# Reading the interface between a minibinder and an HPt domain

A phenylalanine near the start of the target's chain offers a broad aromatic ring on a helix rich in glutamine. It marks one end of a helical site that continues past leucine and tyrosine to a patch of threonines and glycines, with charged residues along the border. The target is an HPt domain-containing protein from Polaromonas, and its partner is a 91-residue minibinder.

Target sequence: MSTQQQLFQQFLDEQRREYGRSLPGKLGQIEAQWRLAAAVPSAAEPLAQLERLAHTLAGTAGTLGYMATGHAAKALELLLQEAAQAGAGGPGLHAEIERAICCLQDSLPDAAVVPPGAPTQTPDNSPDNPKAAT

Starting binder sequence: SSSLEELLDQIPDSDIKSLVKEILKNGFNKSAYKKLKKIGKKMKIPDEYVDSILYLFYDIEDDEDDYYLFISIIIAALKNPEFLKILLSNQ

Structure prediction before any mutation:
């Protein structure tokens, strides 16, 4: 409504886009950390570090409007907490964690999609050119 | 970090500038926490929003790029209580 609120919203959208461009790198860190944890199945620091990465991603993605990514990261975090409790992440949890990472990868936004700055009508499916491209 | 330095020069409020200098120099610590709570009370921002910001900084400490990104968002949002509401209302 106010011009200042519109300028802040534009600034926030720019920061959200910058964060979104970082998401493939964050997924790469998660995948690399999972390979380390899977290679040494004893309950160890790699699994704890992976849990911290998932926790941070869930919080930051959710705050910046990447809700699908945030939910997928939270699901991964919960599986990792269960794996830490079980001690080495039994074979069933290993497969569930891999599926959760695949779901996280599928949850990443397309680079062209602007996060929800206008929560009105259009759902998240391929709007052709609603407003603030580029 | 260089875009944060440019933003610092444009901040008129001395309390916000002091907070940002503390974070840039020493990271998010107990002094930064107290400064942020003082700013929140001065701006009449509900405590739950201030606490949400504190949890975010605690969570992102290990990712330097996210750290600076969120600092610049928070500095901009601290200019007006309505901006913090915009940032945090969709959680």
């Amino acid at each position: 409504m106010s011009t200042q609120q519109q300028l802040f919203q534009q600034f926030l959208d720019e920061q959200r886009r910058e964060y979104g461009r970082s998401l493939p790198g964050k997924l790469g860190q998660i995948e690399a950390q999972w390979r380390l944890a899977a290679a040494v199945p004893s309950a160890a620091e790699p699994l704890a570090q992976l849990e911290r990465l998932a926790h941070t991603l869930a919080g930051t993605a959710g705050t910046l409007g990447y809700m699908a990514t945030g939910h997928a990261a939270k699901a991964l975090e919960l599986l990792l907490q269960e794996a830490a409790q079980a001690g080495a992440g039994g074979p069933g949890l290993h497969a569930e964690i891999e599926r959760a990472i695949c779901c996280l990868q599928d949850s990443l936004p397309d680079a062209a999609v602007v996060p929800p700055g206008a929560p009105t009508q259009t759902p998240d499916n391929s709007p052709d050119n609603p407003k603030a491209a580029t | 970090s260089s875009s944060l330095e440019e933003l610092l020069d444009q901040i008129p409020d001395s309390d916000i500038k002091s907070l940002v200098k503390e974070i840039l120099k020493n990271g998010f610590n107990k002094s930064a926490y107290k400064k942020l709570k003082k700013i929140g009370k001065k701006m009449k921002i509900p405590d739950e929003y201030v606490d949400s910001i504190l949890y975010l900084f605690y969570d992102i400490e290990d990712d330097e790029d996210d750290y600076y990104l969120f600092i610049s968002i928070i500095i901009a949002a601290l200019k007006n209580p309505e901006f913090l509401k915009i940032l945090l209302s969709n959680q």

All structures here are computed, and every effect on binding is an estimate that no experiment has checked.

That phenylalanine is the target's Phe8, and the binder surrounds it with Ala76 and Ala77 from helix 5 and Phe83 and Ile86 from helix 6. Helix 5 also runs along the target's Gln15 and Tyr19, while helix 4 meets the target's Thr56 and Thr63. Each trial makes substitutions in the best design so far and is judged against it.

## Contacts along the binder's helices

What happens if the starting design takes D66E+A77D, at opposite ends of helix 5?

Prediction: Computed binding goes down sharply. The binder's Asp66 originally rests against the target's Tyr19 and forms a salt bridge with Lys26, while Ala77 touches the Phe8 ring. The variant cannot be placed reliably, so its contacts are unknown. A carboxylate beside an aromatic face may be costly, and a longer acid may fit poorly at position 66, but this trial cannot separate the two.

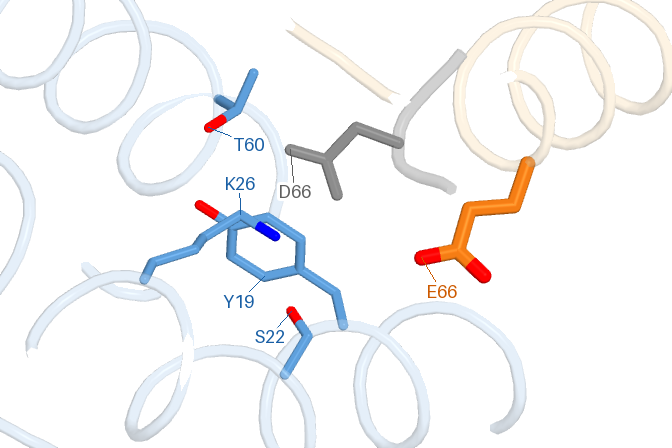
D66E is overlaid on the earlier pose, with the old side chain gray, the new one orange, and target residues Tyr19, Ser22, Lys26 and Thr60 blue. Dashes in these pictures mark polar contacts in a single prediction; the text counts only contacts that most of the models share.

How about I60K+A76S, which puts polar groups on helices 4 and 5?

Prediction: This variant is predicted to bind much worse. The binder's Ile60 only grazes the target's Thr56 and Thr60, whereas Ala76 lies against its Phe8 and Phe11. No dependable arrangement emerges afterward. Either the lysine's charge or the serine's hydroxyl might lose contact with water without finding a partner.

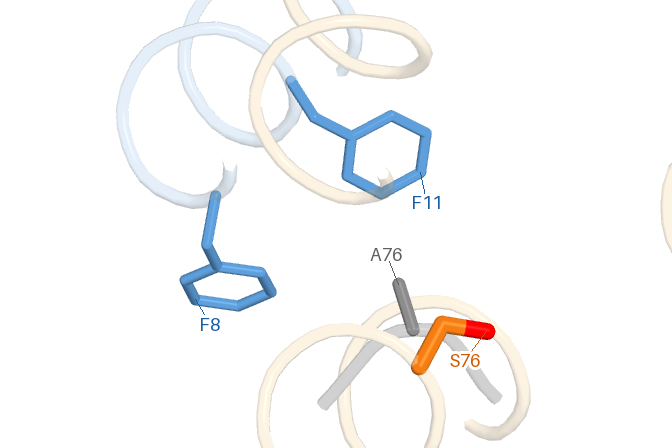
A76S is laid onto the earlier pose beside the target's Phe8 and Phe11.

On helix 6, what would you expect from E82K+F83N?

Prediction: The pair is predicted to be neutral and is not kept. The binder's Phe83 reaches the target's Gln4, Gln5 and Phe8, and the smaller Asn83 retains only Phe8. Meanwhile Lys82 settles against Gln5, which Glu82 hardly reached, and the binder's Leu87 also meets Phe8. These gains may offset the loss of the ring.

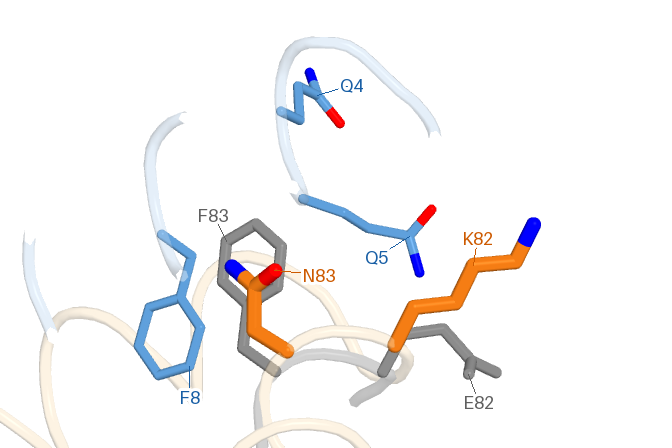
E82K+F83N is shown with the target's Gln4, Gln5 and Phe8.

Suppose rings replace aspartates on helices 4 and 5: how does D59H+D66W fare?

Prediction: By the model, the variant is far less likely to bind. The binder's Asp59 had made a backbone hydrogen bond to the target's Thr56, and Asp66 had paired with its Lys26. Tryptophan cannot form that salt bridge and needs much more room. With no trustworthy structure, however, the histidine remains a suspect too.

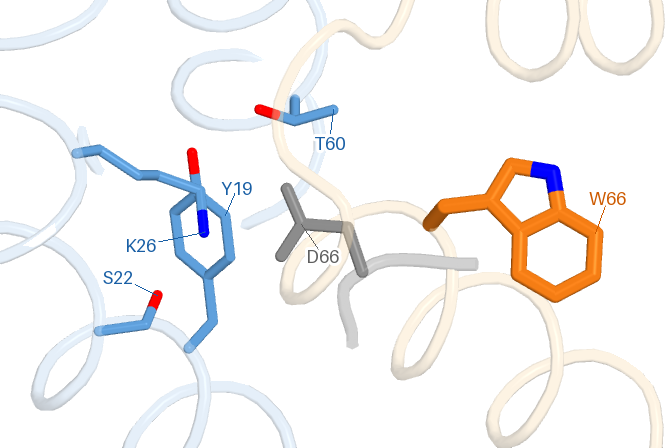
D66W is superimposed on the earlier pose near the target's Tyr19, Ser22 and Lys26.

What if an acid leaves helix 5 and another appears on helix 6, through D66S+I86D?

Prediction: These substitutions are predicted to destabilize the complex severely. The binder's Ile86 had covered the target's Gln5 and Phe8, and the new contacts are too uncertain to read. Aspartate is a poor chemical match for that ring, and Ser66 lacks the charge that attracted the target's Lys26. Either could account for the loss.

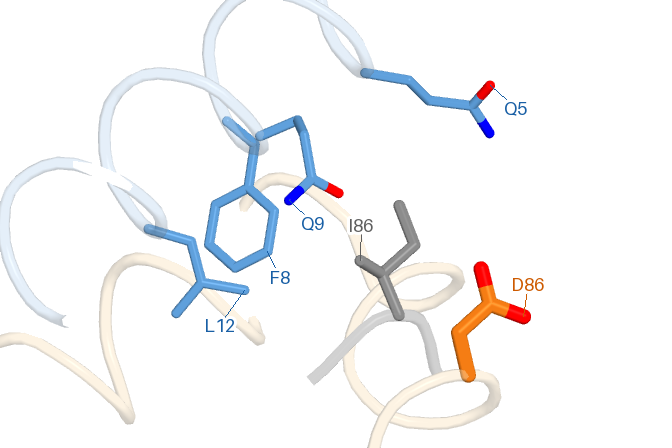
I86D is placed on the earlier pose among the target's Gln5, Phe8, Gln9 and Leu12.

## Facing the target's N-terminal helix

Both positions stay nonpolar in I86M+L87A, so how does helix 6 respond?

Prediction: Computed binding falls steeply. Beforehand, the binder's Ile86 and Leu87 cover adjoining target surface, from Gln5 and Phe8 to Leu12. Afterward the model finds no convincing placement. Alanine shortens the reach and methionine exchanges a branched shape for a flexible one, suggesting that shape matters here as well as hydrophobicity.

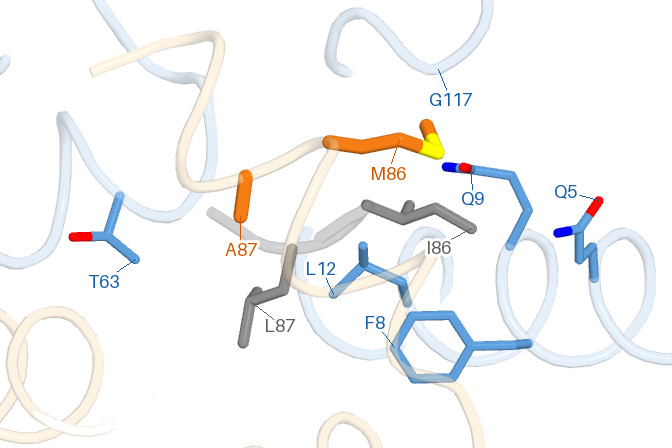
I86M+L87A is overlaid on the earlier pose by the target's Gln5, Phe8 and Leu12.

What does N80D do on its own, in the loop between helices 5 and 6?

Prediction: It is predicted to be strongly deleterious. The binder's Asn80 merely brushes the target's Gln4, and aspartate is almost the same size, yet the variant has no well-defined position on the target. The contacts do not explain this result.

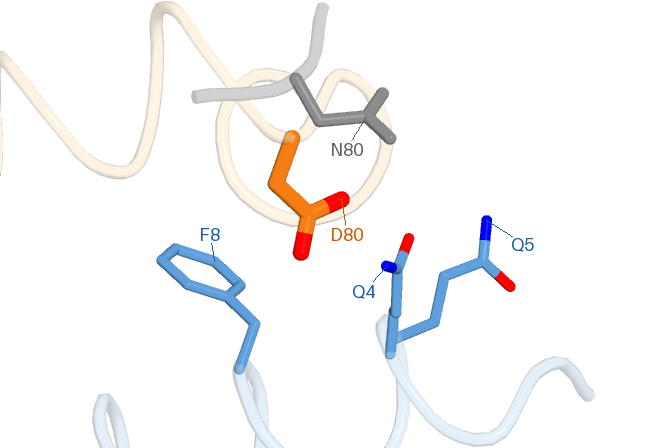
N80D is laid onto the earlier pose near the target's Gln4, Gln5 and Phe8.

Which way does binding move when D66I+S72W adds nonpolar surface to helix 5?

Prediction: Much worse binding is expected. The binder's Ser72 had only skimmed the target's Phe11, and the modeled complex is too doubtful to show whether tryptophan fits there. Isoleucine at position 66 also gives up the salt bridge to the target's Lys26. Crowding and lost charge pairing are both plausible causes.

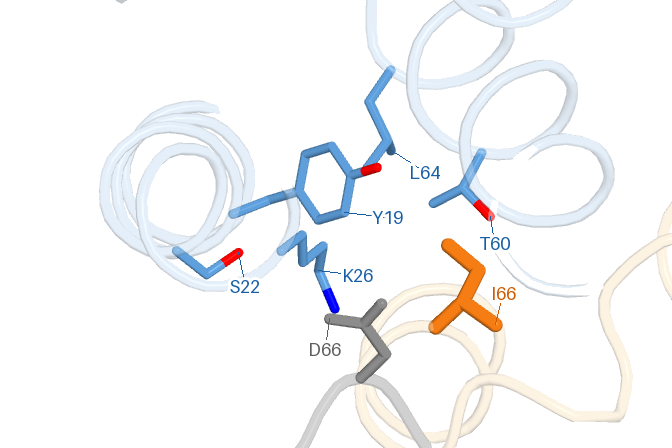
D66I is shown with the target's Tyr19, Ser22, Lys26, Thr60 and Leu64.

Back on helix 6, what follows from E82Y?

Prediction: Computed binding is essentially unchanged, so the starting design stays. The binder's Tyr82 lies against the target's Gln5, which the glutamate scarcely touched, but Ile86 loses its own contact with Gln5. One contact seems simply to replace another.

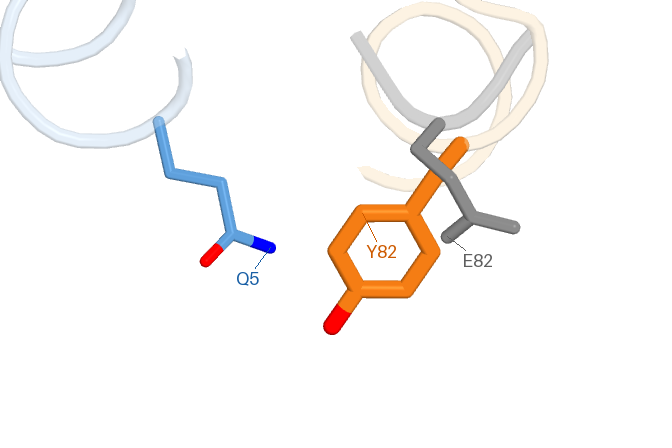
E82Y is shown beside the target's Gln5.

And what of L69S, within helix 5?

Prediction: The binder becomes far less likely to bind, by the model. Its Leu69 had nestled among the target's Gln15, Glu18 and Tyr19, and with serine no reliable complex appears. Even polar residues offer carbon surfaces for a leucine to cover, and serine is probably too short and polar to do so. Here the loss can be assigned to a single substitution.

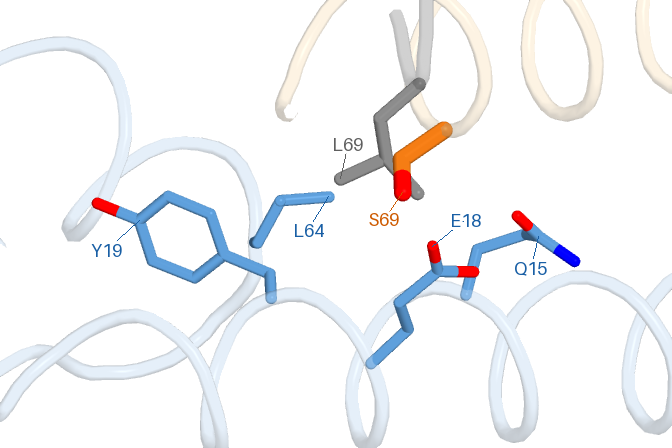
L69S is superimposed on the earlier pose among the target's Gln15, Glu18, Tyr19 and Leu64.

## The threonine patch and the aromatic pair

What happens when L88F places a ring on helix 6?

Prediction: The variant is predicted to bind far better and becomes the best design so far. The binder's Leu88 had no consistent contact with the target, whereas Phe88 reaches its Thr63. Threonine carries a methyl group that a broad ring can cover, which may explain the gain. A salt bridge also appears elsewhere, between the binder's Asp62 and the target's Arg52.

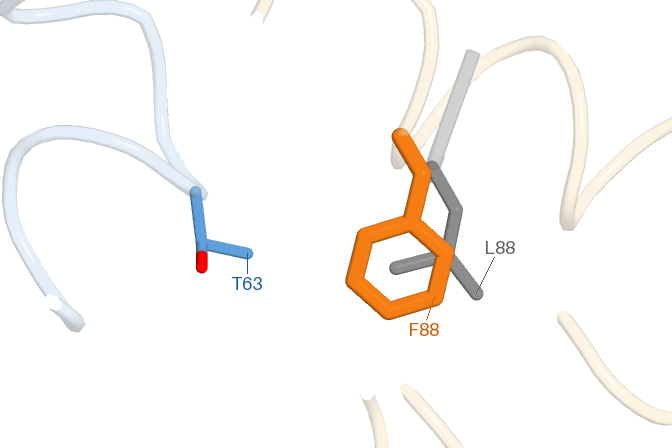
L88F is shown next to the target's Thr63.

With Phe88 in place, how does helix 5 take the new charges of S72K+A76E?

Prediction: Computed binding goes up, and both substitutions are carried forward. Where Ser72 only grazed the target's Phe11, Lys72 makes a hydrogen bond to its Gln15 and a salt bridge with its Glu18. The binder's Glu76 keeps alanine's contacts with Phe8 and Phe11, perhaps through its methylene groups. The lysine's new partners offer a tempting explanation, although neither substitution is tested alone.

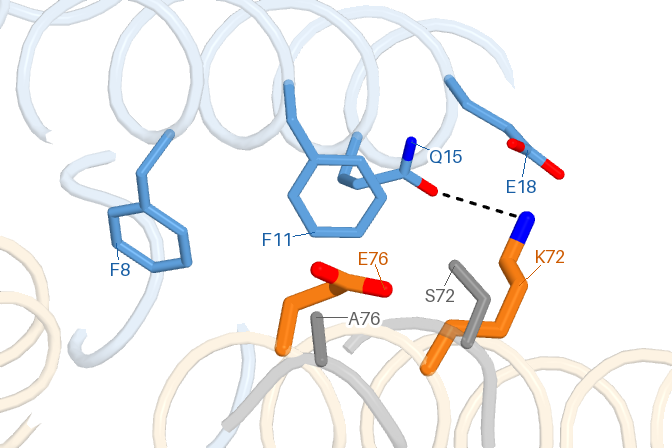
S72K+A76E is shown with the target's Phe8, Phe11, Gln15 and Glu18.

What comes of shortening side chains on helix 4 with L56V+D59A?

Prediction: The pair is predicted to stabilize the complex, and it joins the best design so far. Val56 keeps leucine's contact with the target's Thr63. Asp59 by now touches and hydrogen bonds to the target's His55. Ala59 gives that up, but retains the backbone hydrogen bond to Thr56 and sits against the target's Gly59.

Glycine has no side chain, so a small partner may allow a closer approach. Other contacts shift too: the binder's Leu69 gains the target's Leu64, Leu87 gains Thr63 and a backbone hydrogen bond to Arg16, and the binder's Phe70 withdraws from Thr60, Thr63 and Leu64. The benefit may come from this wider resettling.

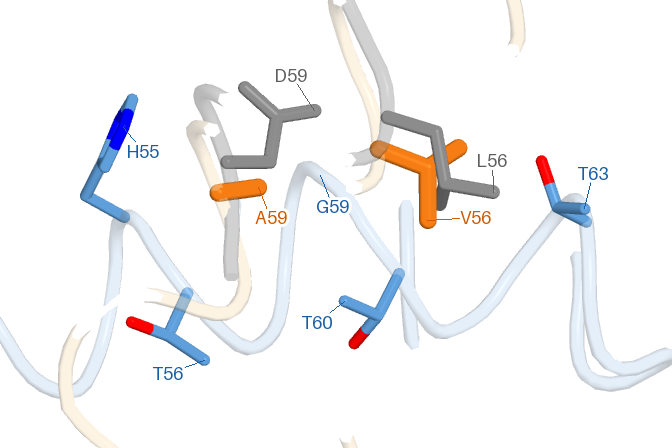
L56V+D59A is shown against the target's His55, Thr56, Gly59, Thr60 and Thr63.

## From the target's Tyr19 to its Gln4

How does this design respond to E64I+D66E, at the start of helix 5?

Prediction: It is predicted to bind worse, and the pair is dropped. Position 64 has no lasting target contact with either side chain, and Glu66 still meets the target's Tyr19 and Lys26. However, the binder's Leu69 loses the target's Glu18 and Leu64, while Phe70 regains Thr60 and Leu64. The longer acid may nudge the helix, though an effect of Ile64 cannot be excluded.

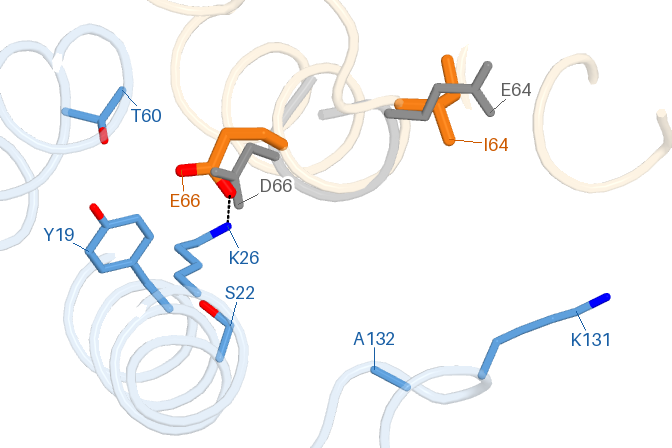
E64I+D66E is shown with target residues including Tyr19, Ser22 and Lys26.

What about neighboring methionines on the same helix, L69M+F70M?

Prediction: Computed binding goes down, so neither is kept. The binder's Met69 holds the target's Gln15, Glu18 and Tyr19 but loses Leu64. Met70 picks up Leu64, whereas Phe70 had only brushed Thr63. Similar surface is covered, so the cost may lie in a looser fit or in ordering flexible side chains.

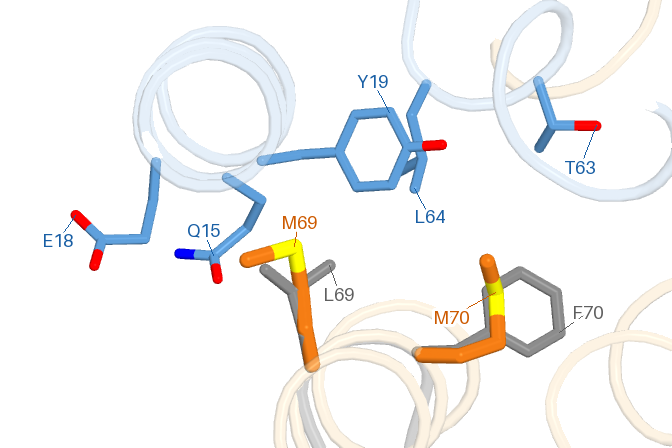
L69M+F70M is shown with the target's Gln15, Glu18, Tyr19, Thr63 and Leu64.

What do two familiar substitutions, N80D+F83N, do together in this design?

Prediction: Their combined effect is predicted to be neutral, and the best design so far stands. Asp80 loses the loop's faint contact with the target's Gln4, and Asn83 keeps Phe8 while releasing Gln4 and Gln5. The binder's Glu82 and Leu87 move onto Gln5 and Phe8 respectively, perhaps compensating. The earlier penalty for N80D therefore seems to depend on the surrounding sequence.

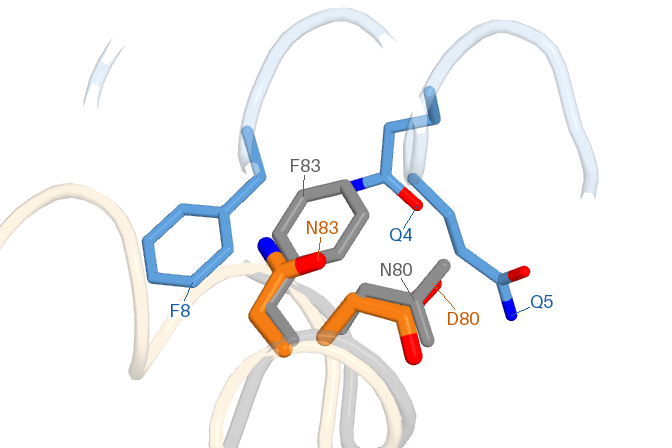
N80D+F83N is shown near the target's Gln4, Gln5 and Phe8.

## The whole interface

The best design overall carries L56V+D59A+S72K+A76E+L88F. It is predicted to bind far better than the starting design, and its interface is modeled with confidence.

Final binder sequence: SSSLEELLDQIPDSDIKSLVKEILKNGFNKSAYKKLKKIGKKMKIPDEYVDSILYVFYAIEDDEDDYYLFIKIIIEALKNPEFLKILFSNQ

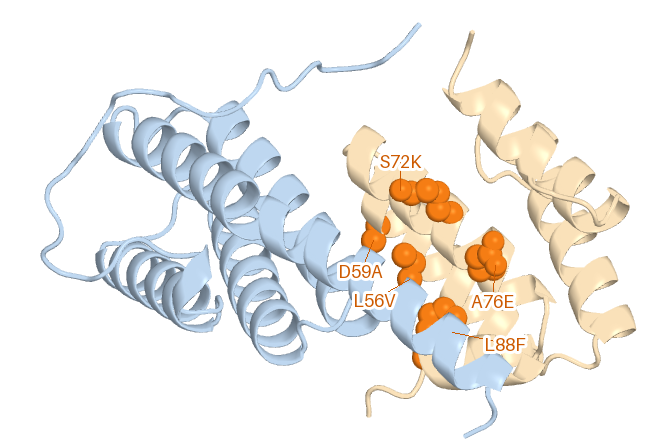
The final complex has the target in pale blue and the binder in pale orange, with side chains that differ from the start as orange spheres.

What, then, does this target want? The predictions favor well-fitted nonpolar side chains along its N-terminal helix: the binder's Leu69 against Gln15, Glu18 and Tyr19, Ile73 and Leu87 against Leu12, and Ala77 and Ile86 against Phe8. Leu69 has the most direct support, while Ile73 is never varied. At the threonine patch they favor an aromatic ring at binder position 88 and the smaller pairing of Val56 and Ala59.

Among charged residues, they favor keeping the binder's Asp66 opposite the target's Lys26. Every variant that replaces it is predicted to bind worse, although each carries another substitution. Lys72 with Glu76 is also favored, but the lysine's polar contacts are not among those seen consistently in the final model. Binder positions 82 and 83 appear more tolerant.

The predictions argue against a small polar residue at position 69 and, less certainly because the substitutions come in pairs, against aspartate at 77 or 86, alanine at 87, and methionines at 69 and 70.